Substitutions in a minibinder against a DUF86 domain-containing protein

The target was a DUF86 domain-containing protein from Phenylobacterium sp.

Target sequence: MTERDRSLLEDMRAFARDAVEFLGERDAADLLADKRTQYAVIRAVELVGEAASKVSADTRTSAPDLPWREAIGTRNILIHAYHELDLRLVVATVREHLPPLILRLNALLGDEPT

Starting binder sequence: SEEEEEEETREFEEHYRDSQEGKARAERIIAAGDGEKVEAAKKMLVFYNVLLEHLARLLAKRAAQ

In silico complex, binder last:
């Protein structure tokens, strides 16, 4: 794993942690009513996928249990289909997808004791 | 551009197919009953269901334009 790939993985984790923190206990209706939080959460999720898209194929292949396609694909939806965006997808991404992603990133980066 | 929109649609179609496979994987993990893996798989299943519903609506709308 290159130094660049490690930096990108650390970015993914930081942005994922930001998204989780920014969302808090809010649901889709709460996000609809709070555009500042909504935009912050969406941008953090986009940045996870952007960083993931830049990680080398070699590193992705060596960590197949990490949900690369889901992270990148969600970013593509947020960027290219914003007008059709369902905030339930944003909430599900942050609540269901990102926490397991953070755990996998911790393991991959060596931050969890064995 | 029209080329960029066609590429986006192909990416969404690929993402849809990948997400169907991810859902099936999560379902197999849940059915296998491997205790610690089941809880993570249940979360991913919730995510995949929401994602697939959204992608289906996106793709249907793009086909109608």

All structures and effects on binding described here came from computational prediction, and none was measured in a laboratory.

1. H54R, in the binder's second helix, was a probable impairment of predicted binding relative to the starting design, which remained the baseline. His54 had rested against target Ile77, Leu85, Asp86 and Leu89. Arginine formed salt bridges with target Glu84 and Asp86 and a hydrogen bond to the Glu84 backbone, but left Ile77 and Leu85. The new charge pairs apparently did not repay the lost nonpolar packing.

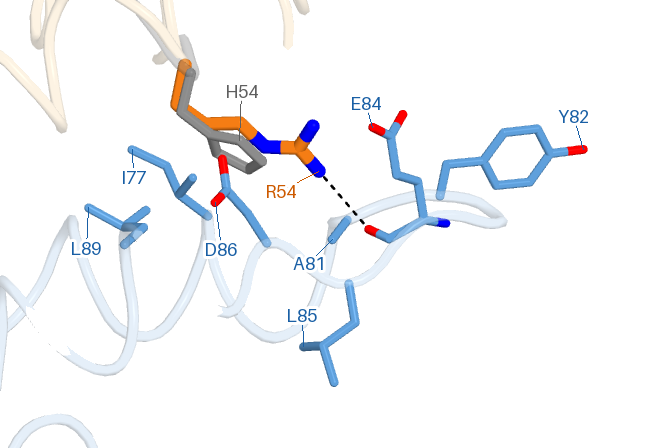
H54R is shown with the old side chain in gray, the new one in orange and target residues, including Ile77, Glu84, Leu85, Asp86 and Leu89, in blue. Dashes in these pictures mark polar contacts in a single prediction; the text follows the consensus of the predictions, so the two can differ.

2. Against the baseline, K61M was predicted to make a better binder, and it was carried forward. Near the end of the second helix, Lys61 had both lain against target Glu84 and formed a salt bridge with it. Methionine kept the contact without the charge pair. An exposed salt bridge can be worth little in water, which may explain why this one was dispensable, although the contacts did not account for the gain.

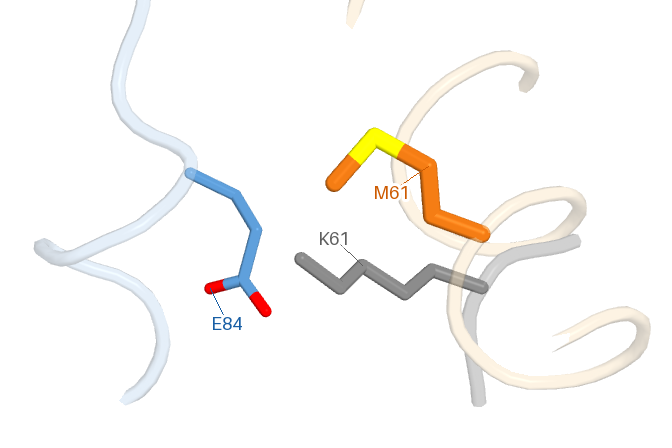
K61M is shown beside target Glu84.

3. According to the model, H15V likely diminished binding greatly, and it was discarded. In the first helix, both histidine and valine lay against target Gly73, while elsewhere binder Lys43 lost its hydrogen bond to the backbone of target Arg95. The local contact gave no clear explanation. A short, branched valine may cover the surface around a glycine poorly, and it is also less suited to a helix.

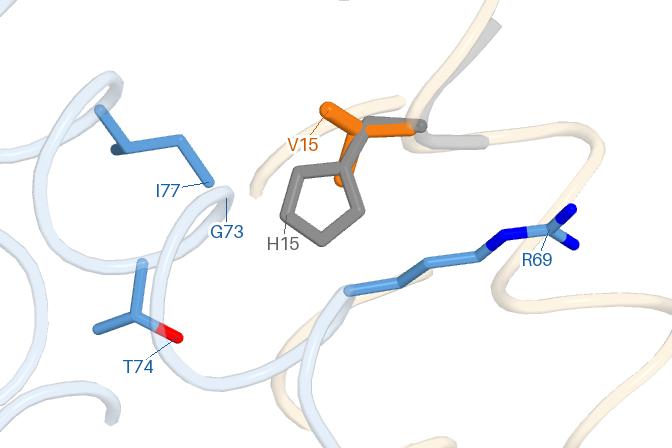
H15V is shown with target Arg69, Gly73, Thr74 and Ile77.

4. The L55K variant was set against the baseline, and its predicted binding was found to be far inferior. Leu55, in the second helix, had packed against target Ile77, whereas lysine found no lasting partner on the target. Binder Phe12 also lost contact with target Ile77 and Ala81, suggesting that the charge disturbed a nonpolar cluster shared by both binder helices. Leucine was retained.

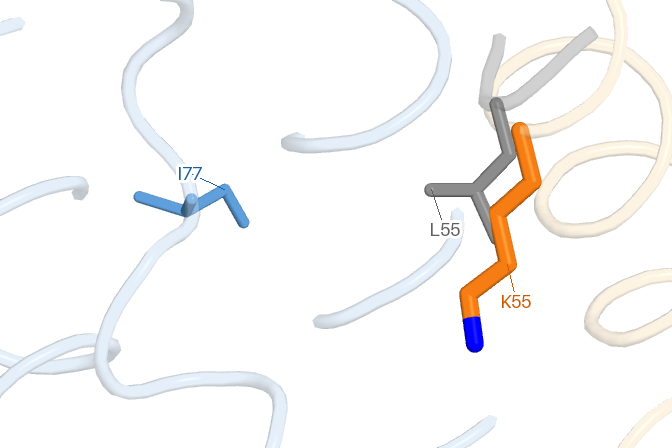
L55K is shown beside target Ile77.

5. V50A amounted to a probable large impairment of computed binding and was not kept. Val50, midway along the second helix, had fitted against target Leu89 and Ala92, which alanine only grazed. Binder Phe47 lost its contact with Ala92 as well. Removing two methyl groups presumably left this hydrophobic patch underfilled.

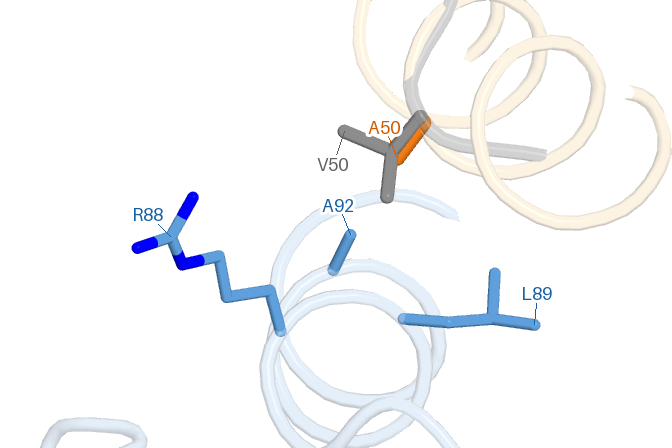
V50A is shown with target Arg88, Leu89 and Ala92.

6. Y48R was predicted to leave a much poorer binder than the baseline, so tyrosine stayed. From the second helix, Tyr48 had offered target Glu70 both a hydrogen bond and a surface to lie against. Arginine replaced these with a salt bridge, and binder Lys43 lost its hold on target Arg95 and Glu96. Complementary charge seemed a poor substitute for the fit of the aromatic ring.

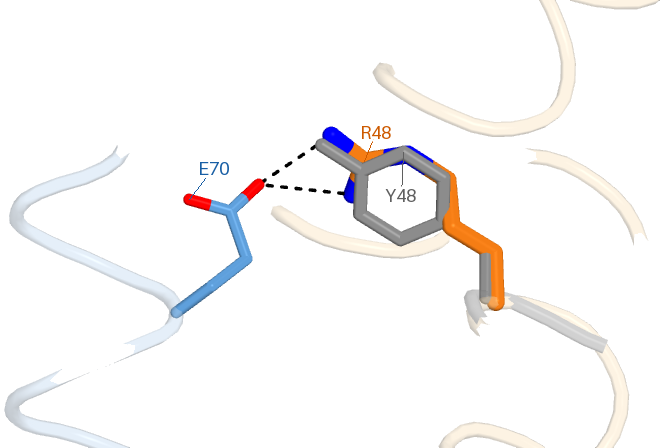
Y48R is shown beside target Glu70.

7. The model indicated that H54Q likely enhanced binding, and the substitution joined K61M in the baseline. Glutamine preserved the histidine's packing against target Ile77, Leu85 and Leu89 and added hydrogen bonds to the backbone of target Glu84 and Asp86. Its advantage over the earlier arginine was plausibly that it gained polar bonds while keeping its nonpolar neighbours.

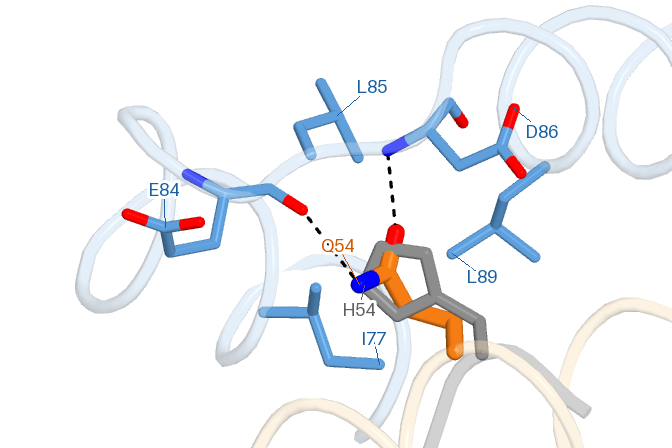
H54Q is shown with target Ile77, Glu84, Leu85, Asp86 and Leu89.

8. When Q54N was compared with the new baseline, its modelled binding proved far inferior, and glutamine was kept. Asparagine touched target Asp86 and Leu89 but lost the backbone hydrogen bonds and the contacts with Ile77 and Leu85. Since it carries the same amide on a chain shorter by one methylene, reach was the likely limitation.

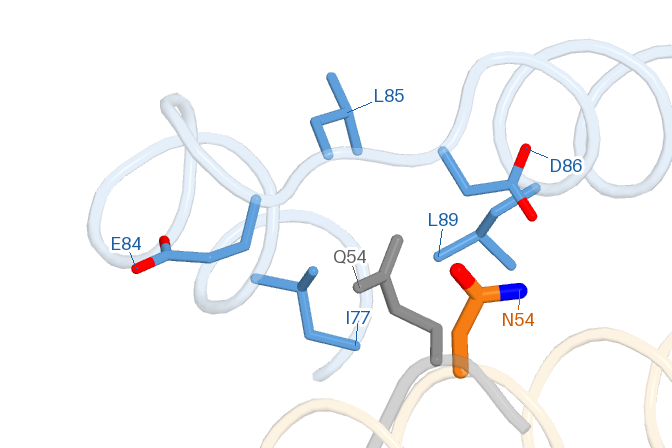
Q54N is shown with target Ile77, Glu84, Leu85, Asp86 and Leu89.

9. For V50F, the prediction was a probable severe impairment, and valine remained. Phenylalanine met the same target residues as valine did in this baseline, Arg88, Leu89 and Ala92. On either side, however, binder Lys43 lost its salt bridge to target Glu96 and binder Leu58 lost contact with target Glu84. The ring may have propped the helix away from the surface. Together with V50A, this suggested a narrow tolerance for size.

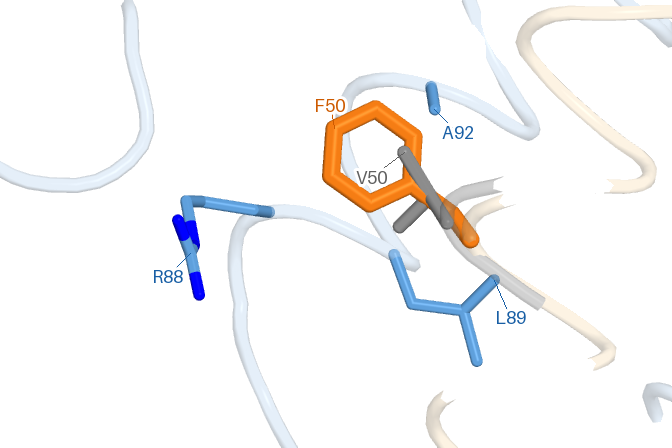
V50F is shown with target Arg88, Leu89 and Ala92.

10. Relative to the baseline, L58M was predicted to give a far poorer binder and was dropped. Leu58, late in the second helix, had contacted target Ile77, Ala81 and Glu84, of which methionine kept only Ala81. Binder Glu53 also came near the like charge of target Asp86. Both side chains are hydrophobic, so leucine's branched shape probably mattered.

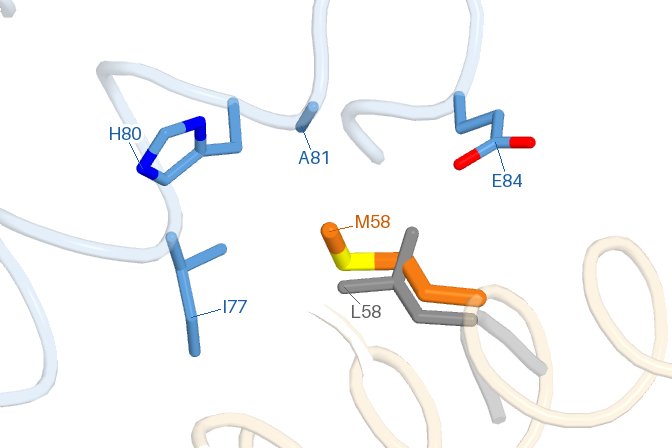
L58M is shown with target Ile77, His80, Ala81 and Glu84.

11. By the model's account, F12Y likely had no appreciable effect on binding, and the baseline stood. Phe12, in the first helix, had packed against target Ile77 and Ala81, while tyrosine only brushed these residues and His80. The added hydroxyl appeared to be tolerated, though the contacts did not explain why looser packing cost so little.

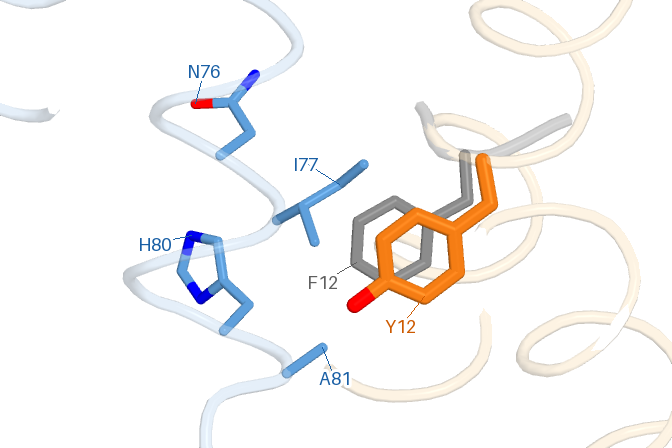
F12Y is shown with target Asn76, Ile77, His80 and Ala81.

12. The E8N variant was indistinguishable from the baseline in predicted binding and was not adopted. Glu8, early in the first helix, had lain against target His80 and hydrogen bonded to it. Asparagine kept the contact without the bond, which suggested that neither that bond nor the negative charge contributed much.

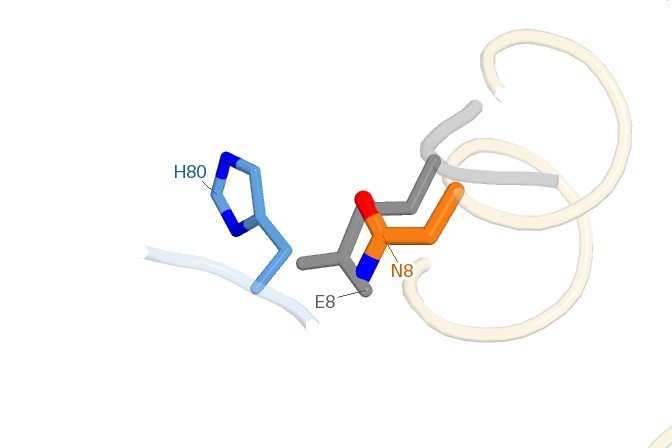
E8N is shown beside target His80.

13. K43N was a probable impairment of modelled binding, and lysine stayed. At the near end of the second helix's binding face, Lys43 had packed against target Glu96 and paired with its charge. The shorter, neutral asparagine still touched Glu96 but could form no salt bridge. Unlike at binder position 61, lysine's charge or length appeared useful here.

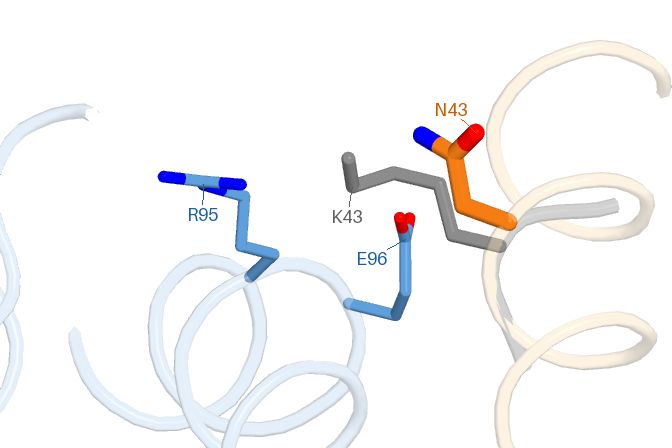
K43N is shown with target Arg95 and Glu96.

14. Against the baseline, F47S was predicted to yield a much poorer binder and was rejected. From the second helix, Phe47 had spanned target Glu70, Ala92, Thr93 and His97, whereas serine offered only a hydrogen bond to His97. Binder Lys43 and Val46 also lost interactions with target Glu96, as did binder Val50 with target Ala92. The ring seemed to seat this whole stretch of helix.

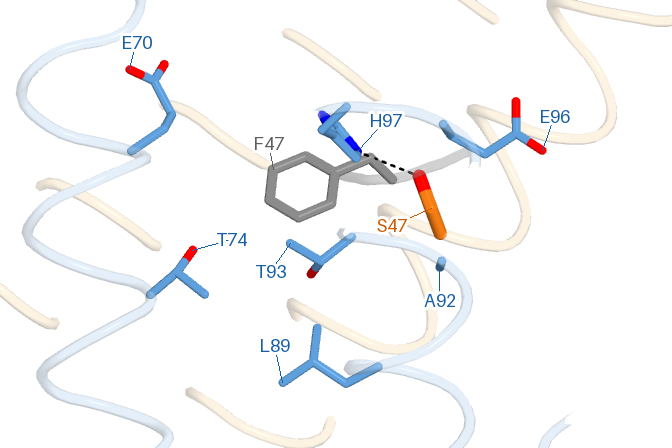
F47S is shown with target residues including Glu70, Ala92, Thr93, Glu96 and His97.

15. From the model's results, H15F likely enhanced binding, and it entered the baseline. Histidine had contacted only target Gly73, while phenylalanine extended across Arg69, Glu70, Gly73 and Ile77. Binder Glu11 and Phe12 also engaged target Asn76, and binder Lys43 reached target Pro100. Glycine leaves an open patch on a helix, and a broad nonpolar ring probably covered it better than histidine or valine could.

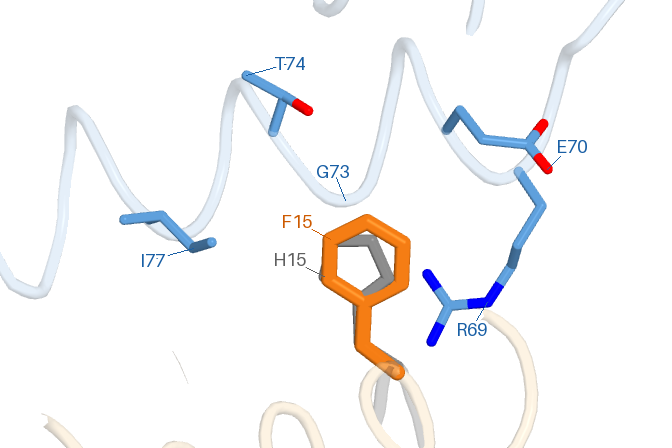
H15F is shown with target Arg69, Glu70, Gly73, Thr74 and Ile77.

16. Set against the updated baseline, the L58H variant showed inferior computed binding and was discarded. Histidine kept leucine's contact with target Ala81 but exchanged packing against target Glu84 for a hydrogen bond. Binder Glu8 and Glu11 lost their hydrogen bonds to target His80 and Asn76, and binder Glu53 again approached target Asp86. As with methionine, replacing leucine may have shifted how the binder sat.

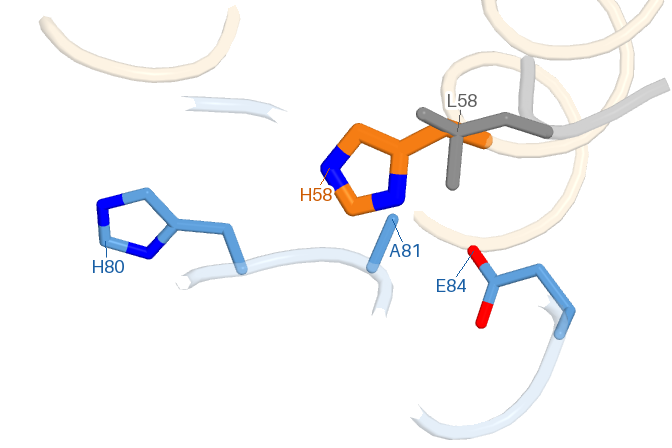
L58H is shown with target His80, Ala81 and Glu84.

17. R62K was a probable wash in the prediction, and arginine was left in place. Near the binder's C terminus, Arg62 had formed a hydrogen bond to the backbone of target His80 and a salt bridge with target Glu84. Lysine made no persistent contact, implying that these peripheral polar interactions added little.

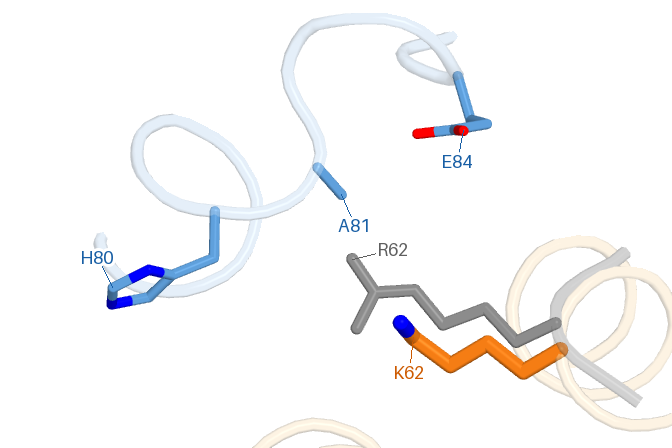
R62K is shown with target His80, Ala81 and Glu84.

18. Compared with the baseline, E8H was predicted to leave binding essentially unchanged, and it was not carried forward. Like glutamate, histidine lay against target His80 and hydrogen bonded to it. Taken with E8N, this suggested that binder position 8 accepted quite different polar side chains.

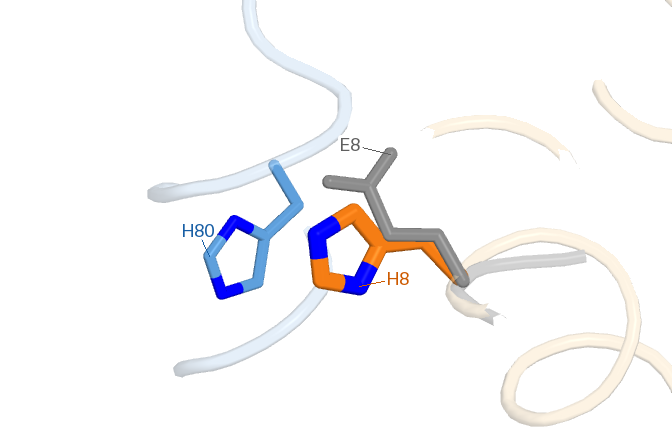
E8H is shown beside target His80.

The best design was the baseline reached in variant 15, carrying H15F+H54Q+K61M. It was predicted to bind far better than the starting design, and its interface was modelled with confidence.

Final binder sequence: SEEEEEEETREFEEFYRDSQEGKARAERIIAAGDGEKVEAAKKMLVFYNVLLEQLARLLAMRAAQ

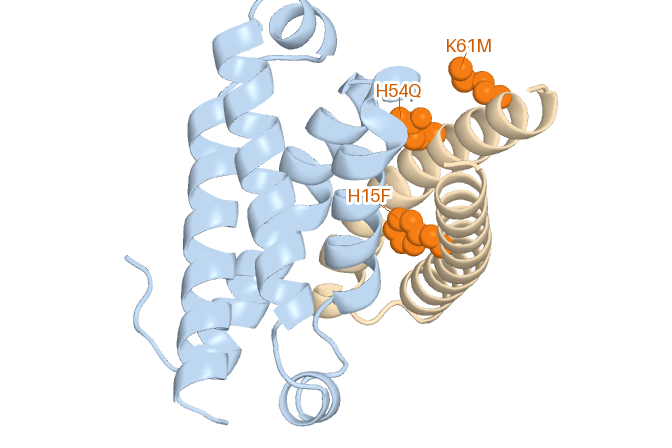
The final complex is shown with the target in pale blue, the binder in pale orange and the side chains of H15F+H54Q+K61M as orange spheres.

Against this target, the predictions favored closely fitted side chains over the surface running from target Gly73 and Ile77 to Leu89, Ala92 and His97. On the binder, that meant aromatic rings at positions 15, 47 and 48, a medium-sized valine at 50, and leucines at 55 and 58. Position 54 did best with glutamine, a neutral amide long enough to bond to the target backbone while packing against its leucines. Lysine was preferred to asparagine at 43, opposite target Glu96, and methionine to lysine at 61. Binder positions 8, 12 and 62 tolerated the substitutions tried.

The predictions disfavored shrinking the binder's side chains at 15, 47, 50 or 54, placing a large ring at 50, introducing lysine at 55, and replacing the branched leucine at 58. They also weighed against giving up packing for a new salt bridge or hydrogen bond, even where an acidic target residue lay within reach.